Interviewer: The target is a Roadblock/LC7 domain protein from Rhodobacterales, and the starting design is a 93-residue minibinder.

Target sequence: MSLSERLDELRHVVPSCTLASFGDISTGLALRTSASDLYKQEYLDEVLRQASANFELSDLMSDDNDLVILAMPDEIRIFVRSLADNPDVVCCICDEASDVSLATRSARNILSDLAGAM

Starting design: SDVEDIILAFVQQIIRFMRKKKDDDDDDDRSPFVITMFRNKNGVRLELKDPNFPIYYNIEFDEDEKEKAEDMLKEMFEDFEKMRKKKKKKDKD

Modelled complex:
């Protein structure tokens, strides 16, 4: 199953998820994005930059974390990074009707599968 | 893990409580807030900050503390609800 297909599957199974993006936390670049709506490029760039900024802060504080959730006024952003020695990140956009636990598990599965691939 | 699932269920409750659709004139209680959850090899740590309200939670549970997490987070949510209701009453009076 390709990365694009895995991101589409995440968006399908997670309630109220409108965006699932895979990117590189070290560069802030999105590499693959699955979306149910049209998003401006500026918005997609901001989501990745925000994920990178939050995990850079955690690294400066020597915190080993893989999950940040931002409850914004209009949406929930869920950022999950790989705990392996790579810069992989998955970002999900949902609302409060979503299932945060399912989104987190699904994102971790994508990251784990990619870390295991040759 | 079971403990992480319990914490994420609590996070879901907080999100839904803080983002309830407005039912009346009290629109100013719809504040943006940030939930940061840290997962490490030994356990899970949760931070919750409301920039418009002096609330800070920083809690950590080991993977074998499922029942403690359920009880403690239930009590924390009840306290959170009471604190939010008290602030609303004070501001209106």

How does the design sit on the target?

Designer: Every structure and outcome here is a computed prediction, with nothing measured in the lab. The binder's first helix lays Leu8, Gln12 and Ile15 against target Ser101, Val100 and Ile76, with salt bridges toward either end. Its first strand runs beside a target strand, making a backbone hydrogen bond to target Ile69.

Interviewer: With that as the running best, what does R19W/R30V do?

Designer: Predicted binding is about unchanged. The binder's two arginines give up salt bridges to target Glu96 and Asp74, along with hydrogen bonds to the target backbone. Its new Trp19 lies against that acidic patch, while its Val30 finds no lasting partner. The added packing may offset the lost polar contacts. Neither swap is kept.

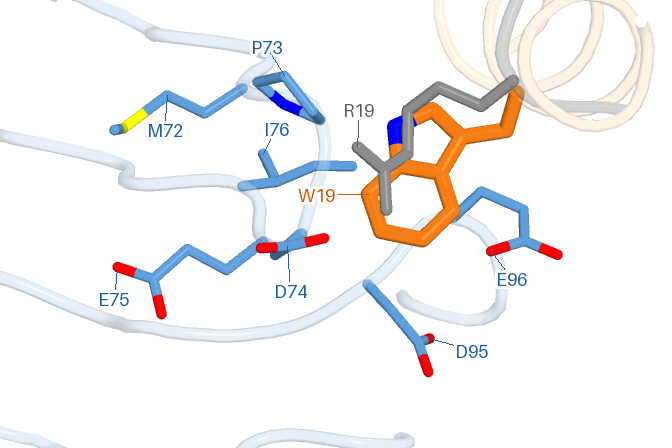
R19W near target Pro73, Asp74, Glu75 and Glu96, with the old side chain gray, the new one orange and target residues blue. Only one of the repeated predictions is pictured each time, with dashes for its possible hydrogen bonds; the text goes by what most predictions agree on, which may be fewer bonds.

Interviewer: What about Q12N?

Designer: It is neither a better nor a poorer predicted binder. Binder Gln12 hydrogen-bonds to the backbone of target Glu96, Ser98 and Val100. The shorter asparagine retains only the packing against Val100, suggesting that those bonds add little net stability. Glutamine stays.

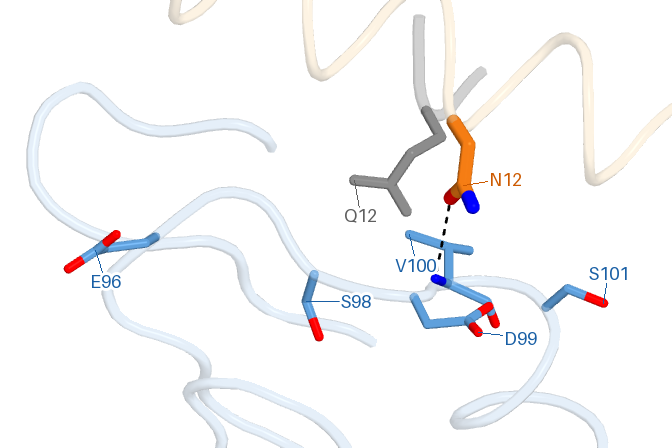
Q12N beside target Glu96, Ser98 and Val100.

Interviewer: And L8K?

Designer: That is predicted to destabilize the complex. Binder Leu8 rests against target Ser101, and a charge may be costly to bury there. The variant cannot be placed reliably, though, so its contacts are unknown.

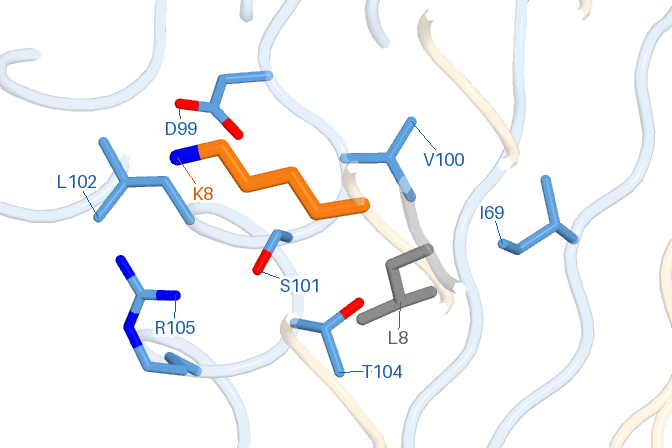
L8K laid onto the earlier design's pose, near target Val100, Ser101 and Thr104.

Interviewer: How does E4D/R16E fare?

Designer: Predicted stability hardly moves, and the pair is not kept. Binder Asp4 preserves the salt bridge to target Arg108. Binder Glu16 loses arginine's hydrogen bonds to the backbone of target Glu96 and Ser98 and only grazes target Ala97, so those bonds seem dispensable here.

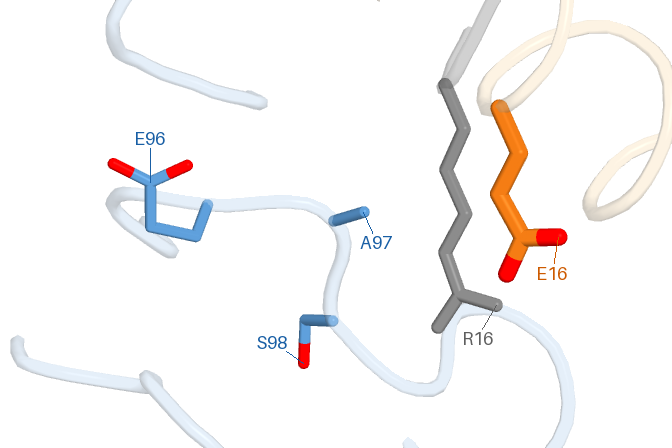
R16E beside target Glu96, Ala97 and Ser98.

Interviewer: What happens with I15Y/N40V?

Designer: This is a far better predicted binder and becomes the running best. Where binder Ile15 touches target Ile76, tyrosine also reaches target Ala71, Met72 and Glu96, and hydrogen-bonds to the backbone of target Met72 and Glu75. A ring with a polar tip seems to suit this mix of greasy side chains and exposed backbone. Binder Val40 meets target Met61 and Ser62, where asparagine has no stable contact. The whole binder also shifts, and this trial cannot divide the credit between the swaps.

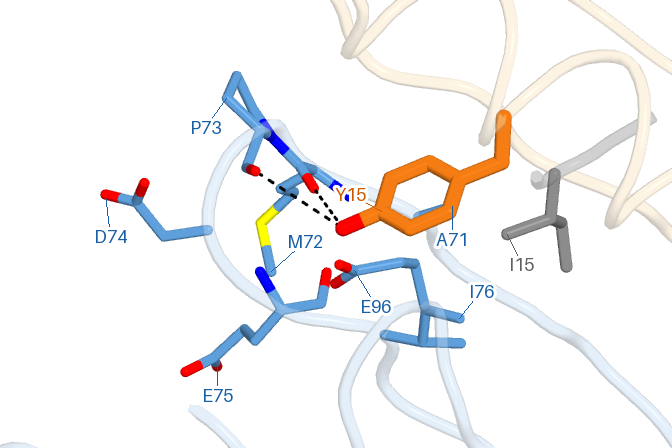
I15Y among target Ala71, Met72, Glu75, Ile76 and Glu96.

Interviewer: From that design, what does M37I/R45G do?

Designer: It is predicted to destabilize the complex greatly. Binder Met37 lies against target Leu67 and Ile69 and pairs with the latter's backbone, whereas isoleucine only brushes them. Glycine removes binder Arg45's contact with target Met61 and may loosen the binder's second strand. Either swap could be responsible.

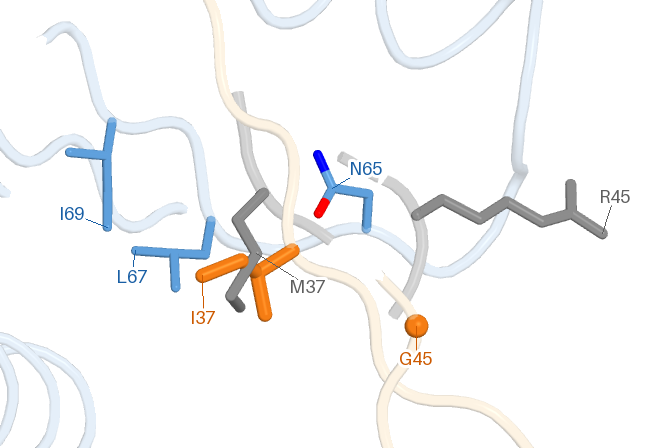
M37I/R45G, with the old binder laid onto the new pose, near target Asn65, Leu67 and Ile69.

Interviewer: And Y15F/R45E?

Designer: The result is a much poorer predicted binder. Binder Phe15 still touches target Ala71 and Ile76, but without a hydroxyl it loses tyrosine's hydrogen bonds to the target backbone. Binder Glu45 scarcely reaches target Met61. The missing hydroxyl is a plausible cause, though it is not isolated here.

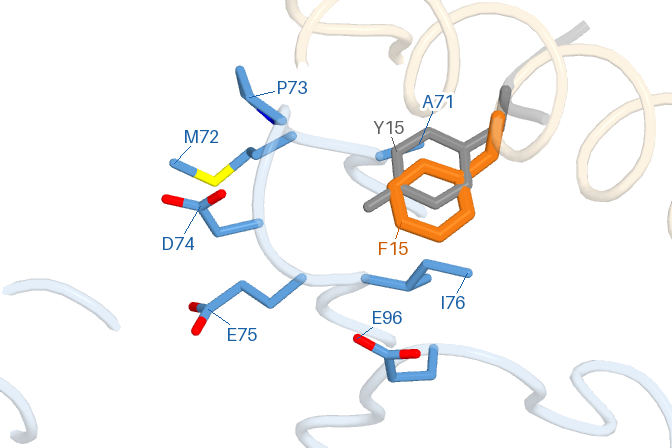
Y15F among target Ala71, Met72, Glu75 and Ile76.

Interviewer: What about M37F alone?

Designer: It gives a poorer predicted binder. Like methionine, the ring contacts target Leu67 and Ile69, and the backbone bond survives. Binder Val34 does lose contact with target Leu70, so the rigid ring may disturb the strand's fit, but the contacts explain little.

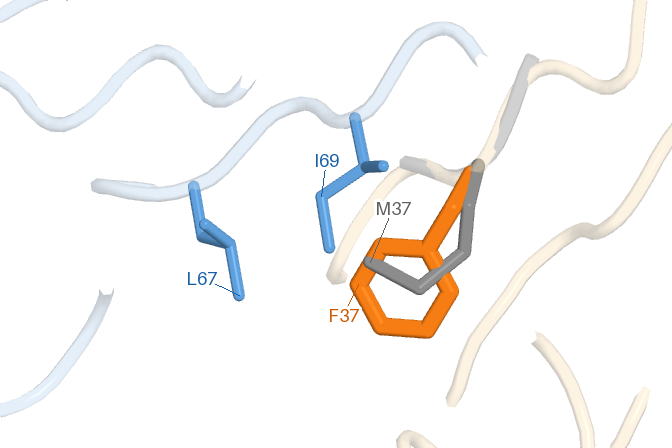
M37F against target Leu67 and Ile69.

Interviewer: How does R19Q/F38W come out?

Designer: Strong destabilization is predicted. Binder Gln19 keeps the hydrogen bond to the backbone of target Pro73 but loses the salt bridge to target Glu96. Binder Trp38 retains phenylalanine's contacts with target Ser58, Met61 and Val68, yet loses target Asn54 and Leu57 despite its greater size. A new salt bridge from binder Lys22 to target Asp74 apparently cannot compensate.

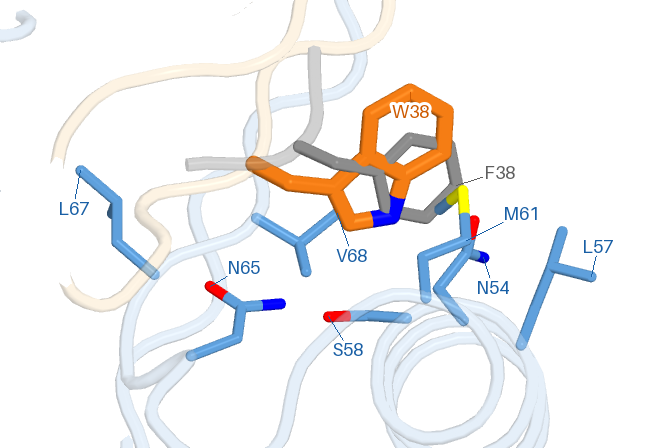
F38W near target Asn54, Leu57, Ser58, Met61 and Val68.

Interviewer: What does T36I change?

Designer: Predicted binding stays level, and threonine remains. Both side chains lie against target Leu70, so the more hydrophobic one finds no additional partner.

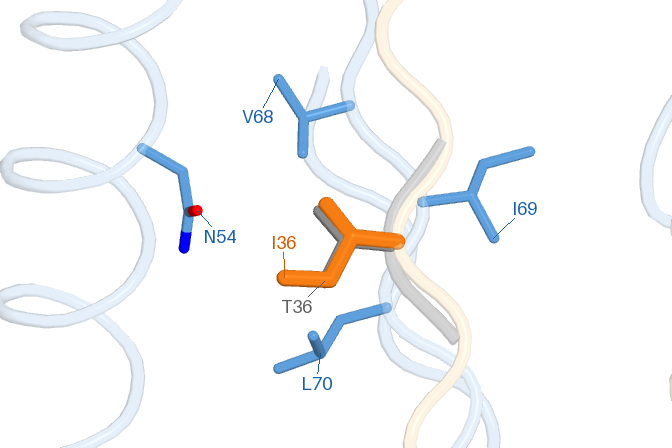
T36I beside target Val68, Ile69 and Leu70.

Interviewer: And Y15I/I35V?

Designer: That pair makes a far poorer predicted binder. Isoleucine at binder position 15 loses the packing against target Met72 and the hydrogen bonds to the target backbone. The binder shifts, and the backbone partner of its residue 35 changes from target Ala71 to Ile69, as in the starting design. Binder Val40 is still present, which suggests it cannot sustain the earlier gain by itself, though I35V clouds the comparison.

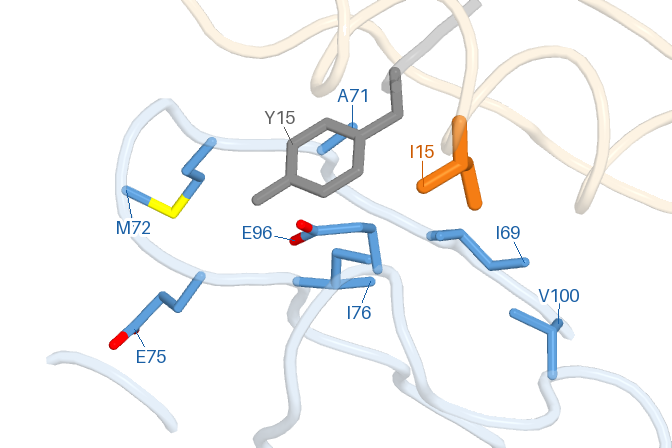
Y15I among target Ala71, Met72, Ile76 and Glu96.

Interviewer: What about Y15V by itself?

Designer: It is predicted to destabilize the complex sharply. Valine touches target Ile76 and Glu96, but no longer reaches target Ala71 or Met72, and its side chain cannot hydrogen-bond. This single swap isolates the importance of binder Tyr15, probably a matter of both reach and hydroxyl.

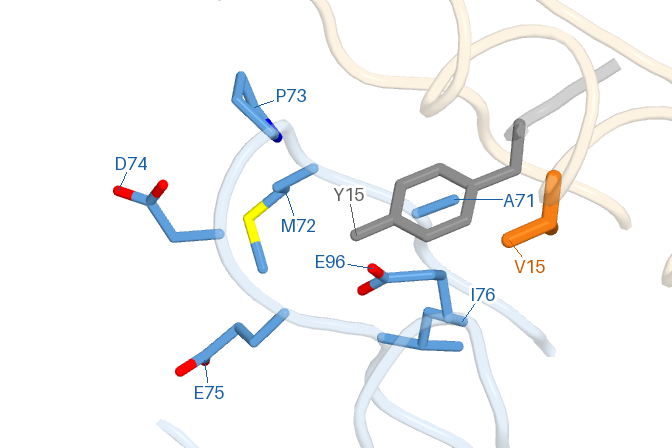
Y15V near target Ala71, Met72, Ile76 and Glu96.

Interviewer: How does D5Y/K41R do?

Designer: It is a much poorer predicted binder. Binder Asp5's hydrogen bond to target Ser101 gives way to simple packing by tyrosine. Binder Lys41 has a backbone hydrogen bond with target Ser62, which arginine only skims. These modest changes do not clearly explain so large a drop.

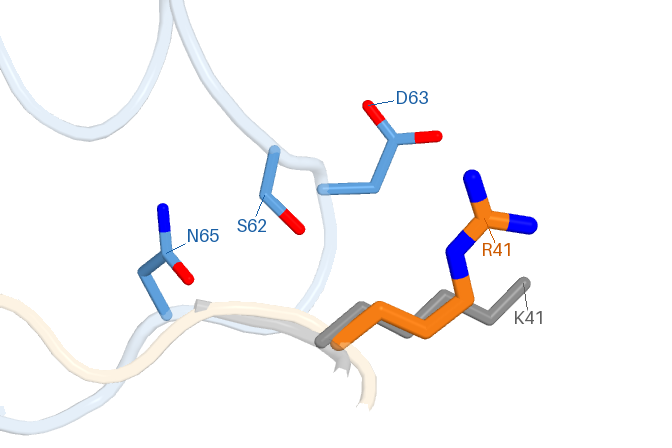
K41R beside target Ser62, Asp63 and Asn65.

Interviewer: And Y15M/K41Y?

Designer: The prediction is a greatly destabilized complex. Binder Met15 leans on target Ile76 and Val100 without tyrosine's hydrogen bonds, and binder Tyr41 makes no lasting contact, losing the link to target Ser62. Binder Arg19 also loses its bond to target Pro73. Both swaps may contribute.

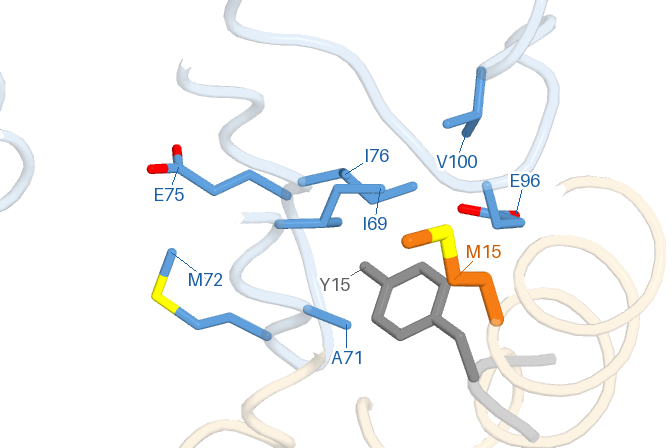
Y15M among target Met72, Ile76, Glu96 and Val100.

Interviewer: What happens with R19M?

Designer: A far poorer predicted binder results. Methionine touches target Pro73, but gives up the hydrogen bond to its backbone and the salt bridge to target Glu96. Binder Tyr15 and Phe33 also lose packing against target Met72. Engaging target Glu96 may be what matters: glutamine loses it too, while the tryptophan tolerated in the starting design still lies against it, although both come with a second swap.

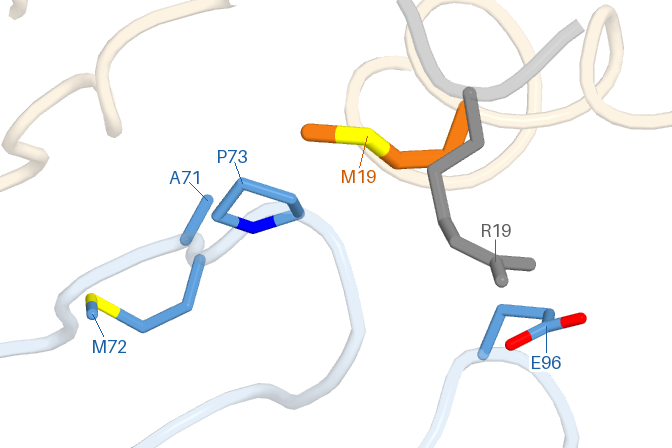
R19M near target Met72, Pro73 and Glu96.

Interviewer: What about Y15M/F38L?

Designer: Together they are predicted to destabilize the complex severely. They remove binder Tyr15's ring from beside target Met72 and binder Phe38's ring from the patch around target Leu57 and Val68. Losing both may leave too little to anchor the binder, but no reliable arrangement emerges to show the new contacts.

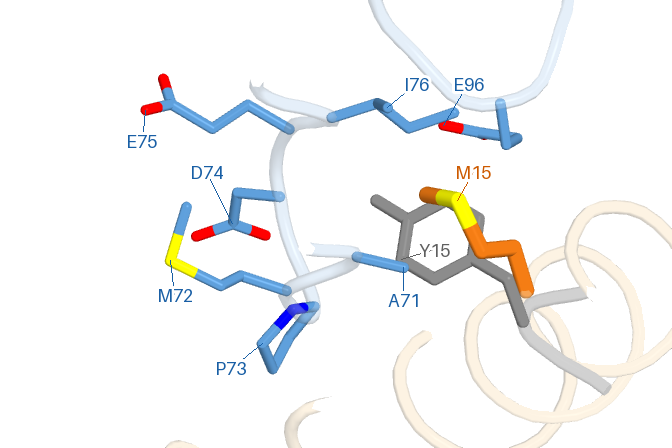
Y15M with target Ala71, Met72, Glu75 and Ile76.

Interviewer: And D5G?

Designer: It is a comparable predicted binder, so aspartate stays. Glycine loses the hydrogen bond to target Ser101 and hardly meets that residue. The bond therefore looks optional, and the drop with D5Y/K41R more likely reflects tyrosine's bulk or the change at binder position 41.

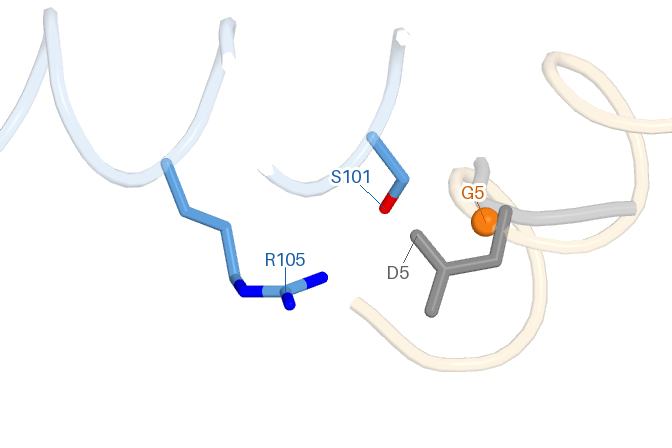
D5G beside target Ser101 and Arg105.

Interviewer: How does Q12M fare?

Designer: It is predicted to stabilize the complex, and the variant becomes the running best. Binder Gln12 touches target Val100 and hydrogen-bonds to the backbone of target Ser98. Methionine gives up that bond, keeps Val100 and adds target Ile76 and Glu96. Given the neutral result with asparagine earlier, this site seems to reward nonpolar reach more than hydrogen bonding.

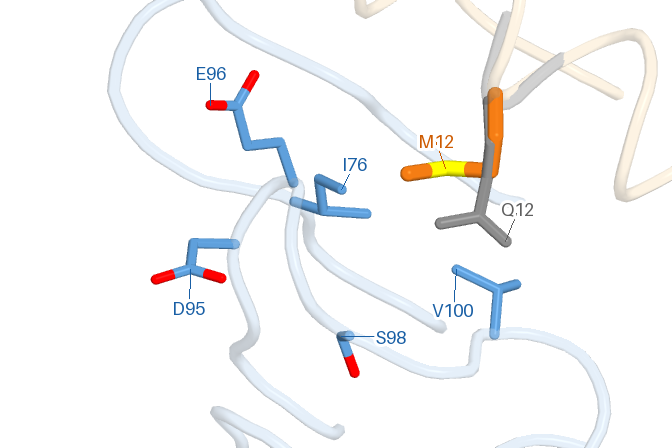
Q12M among target Ile76, Glu96, Ser98 and Val100.

Interviewer: From that design, what does R39L do?

Designer: Predicted stability is much the same, and arginine remains. Either residue lies against target Leu67 and pairs with its backbone, while leucine adds a backbone hydrogen bond with target Asn65 to no evident benefit. The positive charge seems unnecessary here.

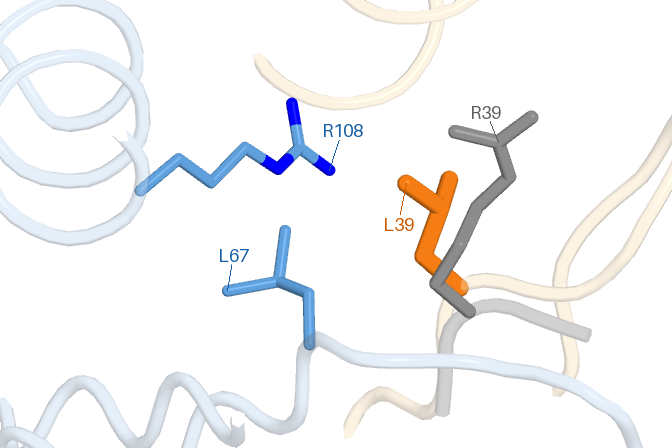
R39L near target Leu67 and Arg108.

Interviewer: Which design is best overall?

Designer: The one carrying Q12M/I15Y/N40V. It is a far better predicted binder than the start, and its interface is modelled with confidence.

Final design: SDVEDIILAFVMQIYRFMRKKKDDDDDDDRSPFVITMFRVKNGVRLELKDPNFPIYYNIEFDEDEKEKAEDMLKEMFEDFEKMRKKKKKKDKD

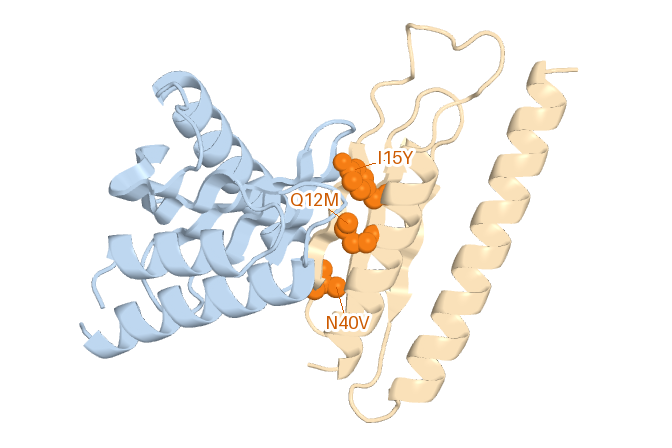
The whole final complex, with the target pale blue, the binder pale orange and the side chains changed by Q12M/I15Y/N40V as orange spheres.

Interviewer: What does this target want from a binder?

Designer: On the binder's helix, the predictions favor tyrosine at 15, packing by target Ala71 and Ile76 while hydrogen-bonding to the backbone around target Met72. They also favor a long nonpolar side chain at 12, leucine at 8, and arginine at 19 to engage target Glu96.

On the binder's strand, they favor backbone pairing with target Leu67, Ile69 and Ala71, and flexible methionine at binder position 37. Binder Phe38 and Val40 appear to suit the neighboring hydrophobic surface, though that evidence comes only from paired swaps.

They argue against lysine at binder position 8, smaller or purely nonpolar replacements at 15, methionine at 19 and phenylalanine at 37. Changes at 41 and 45 call for caution, since they appear only in much poorer pairs. Binder positions 4, 16, 30, 36 and 39 look more forgiving, at least for the swaps tried.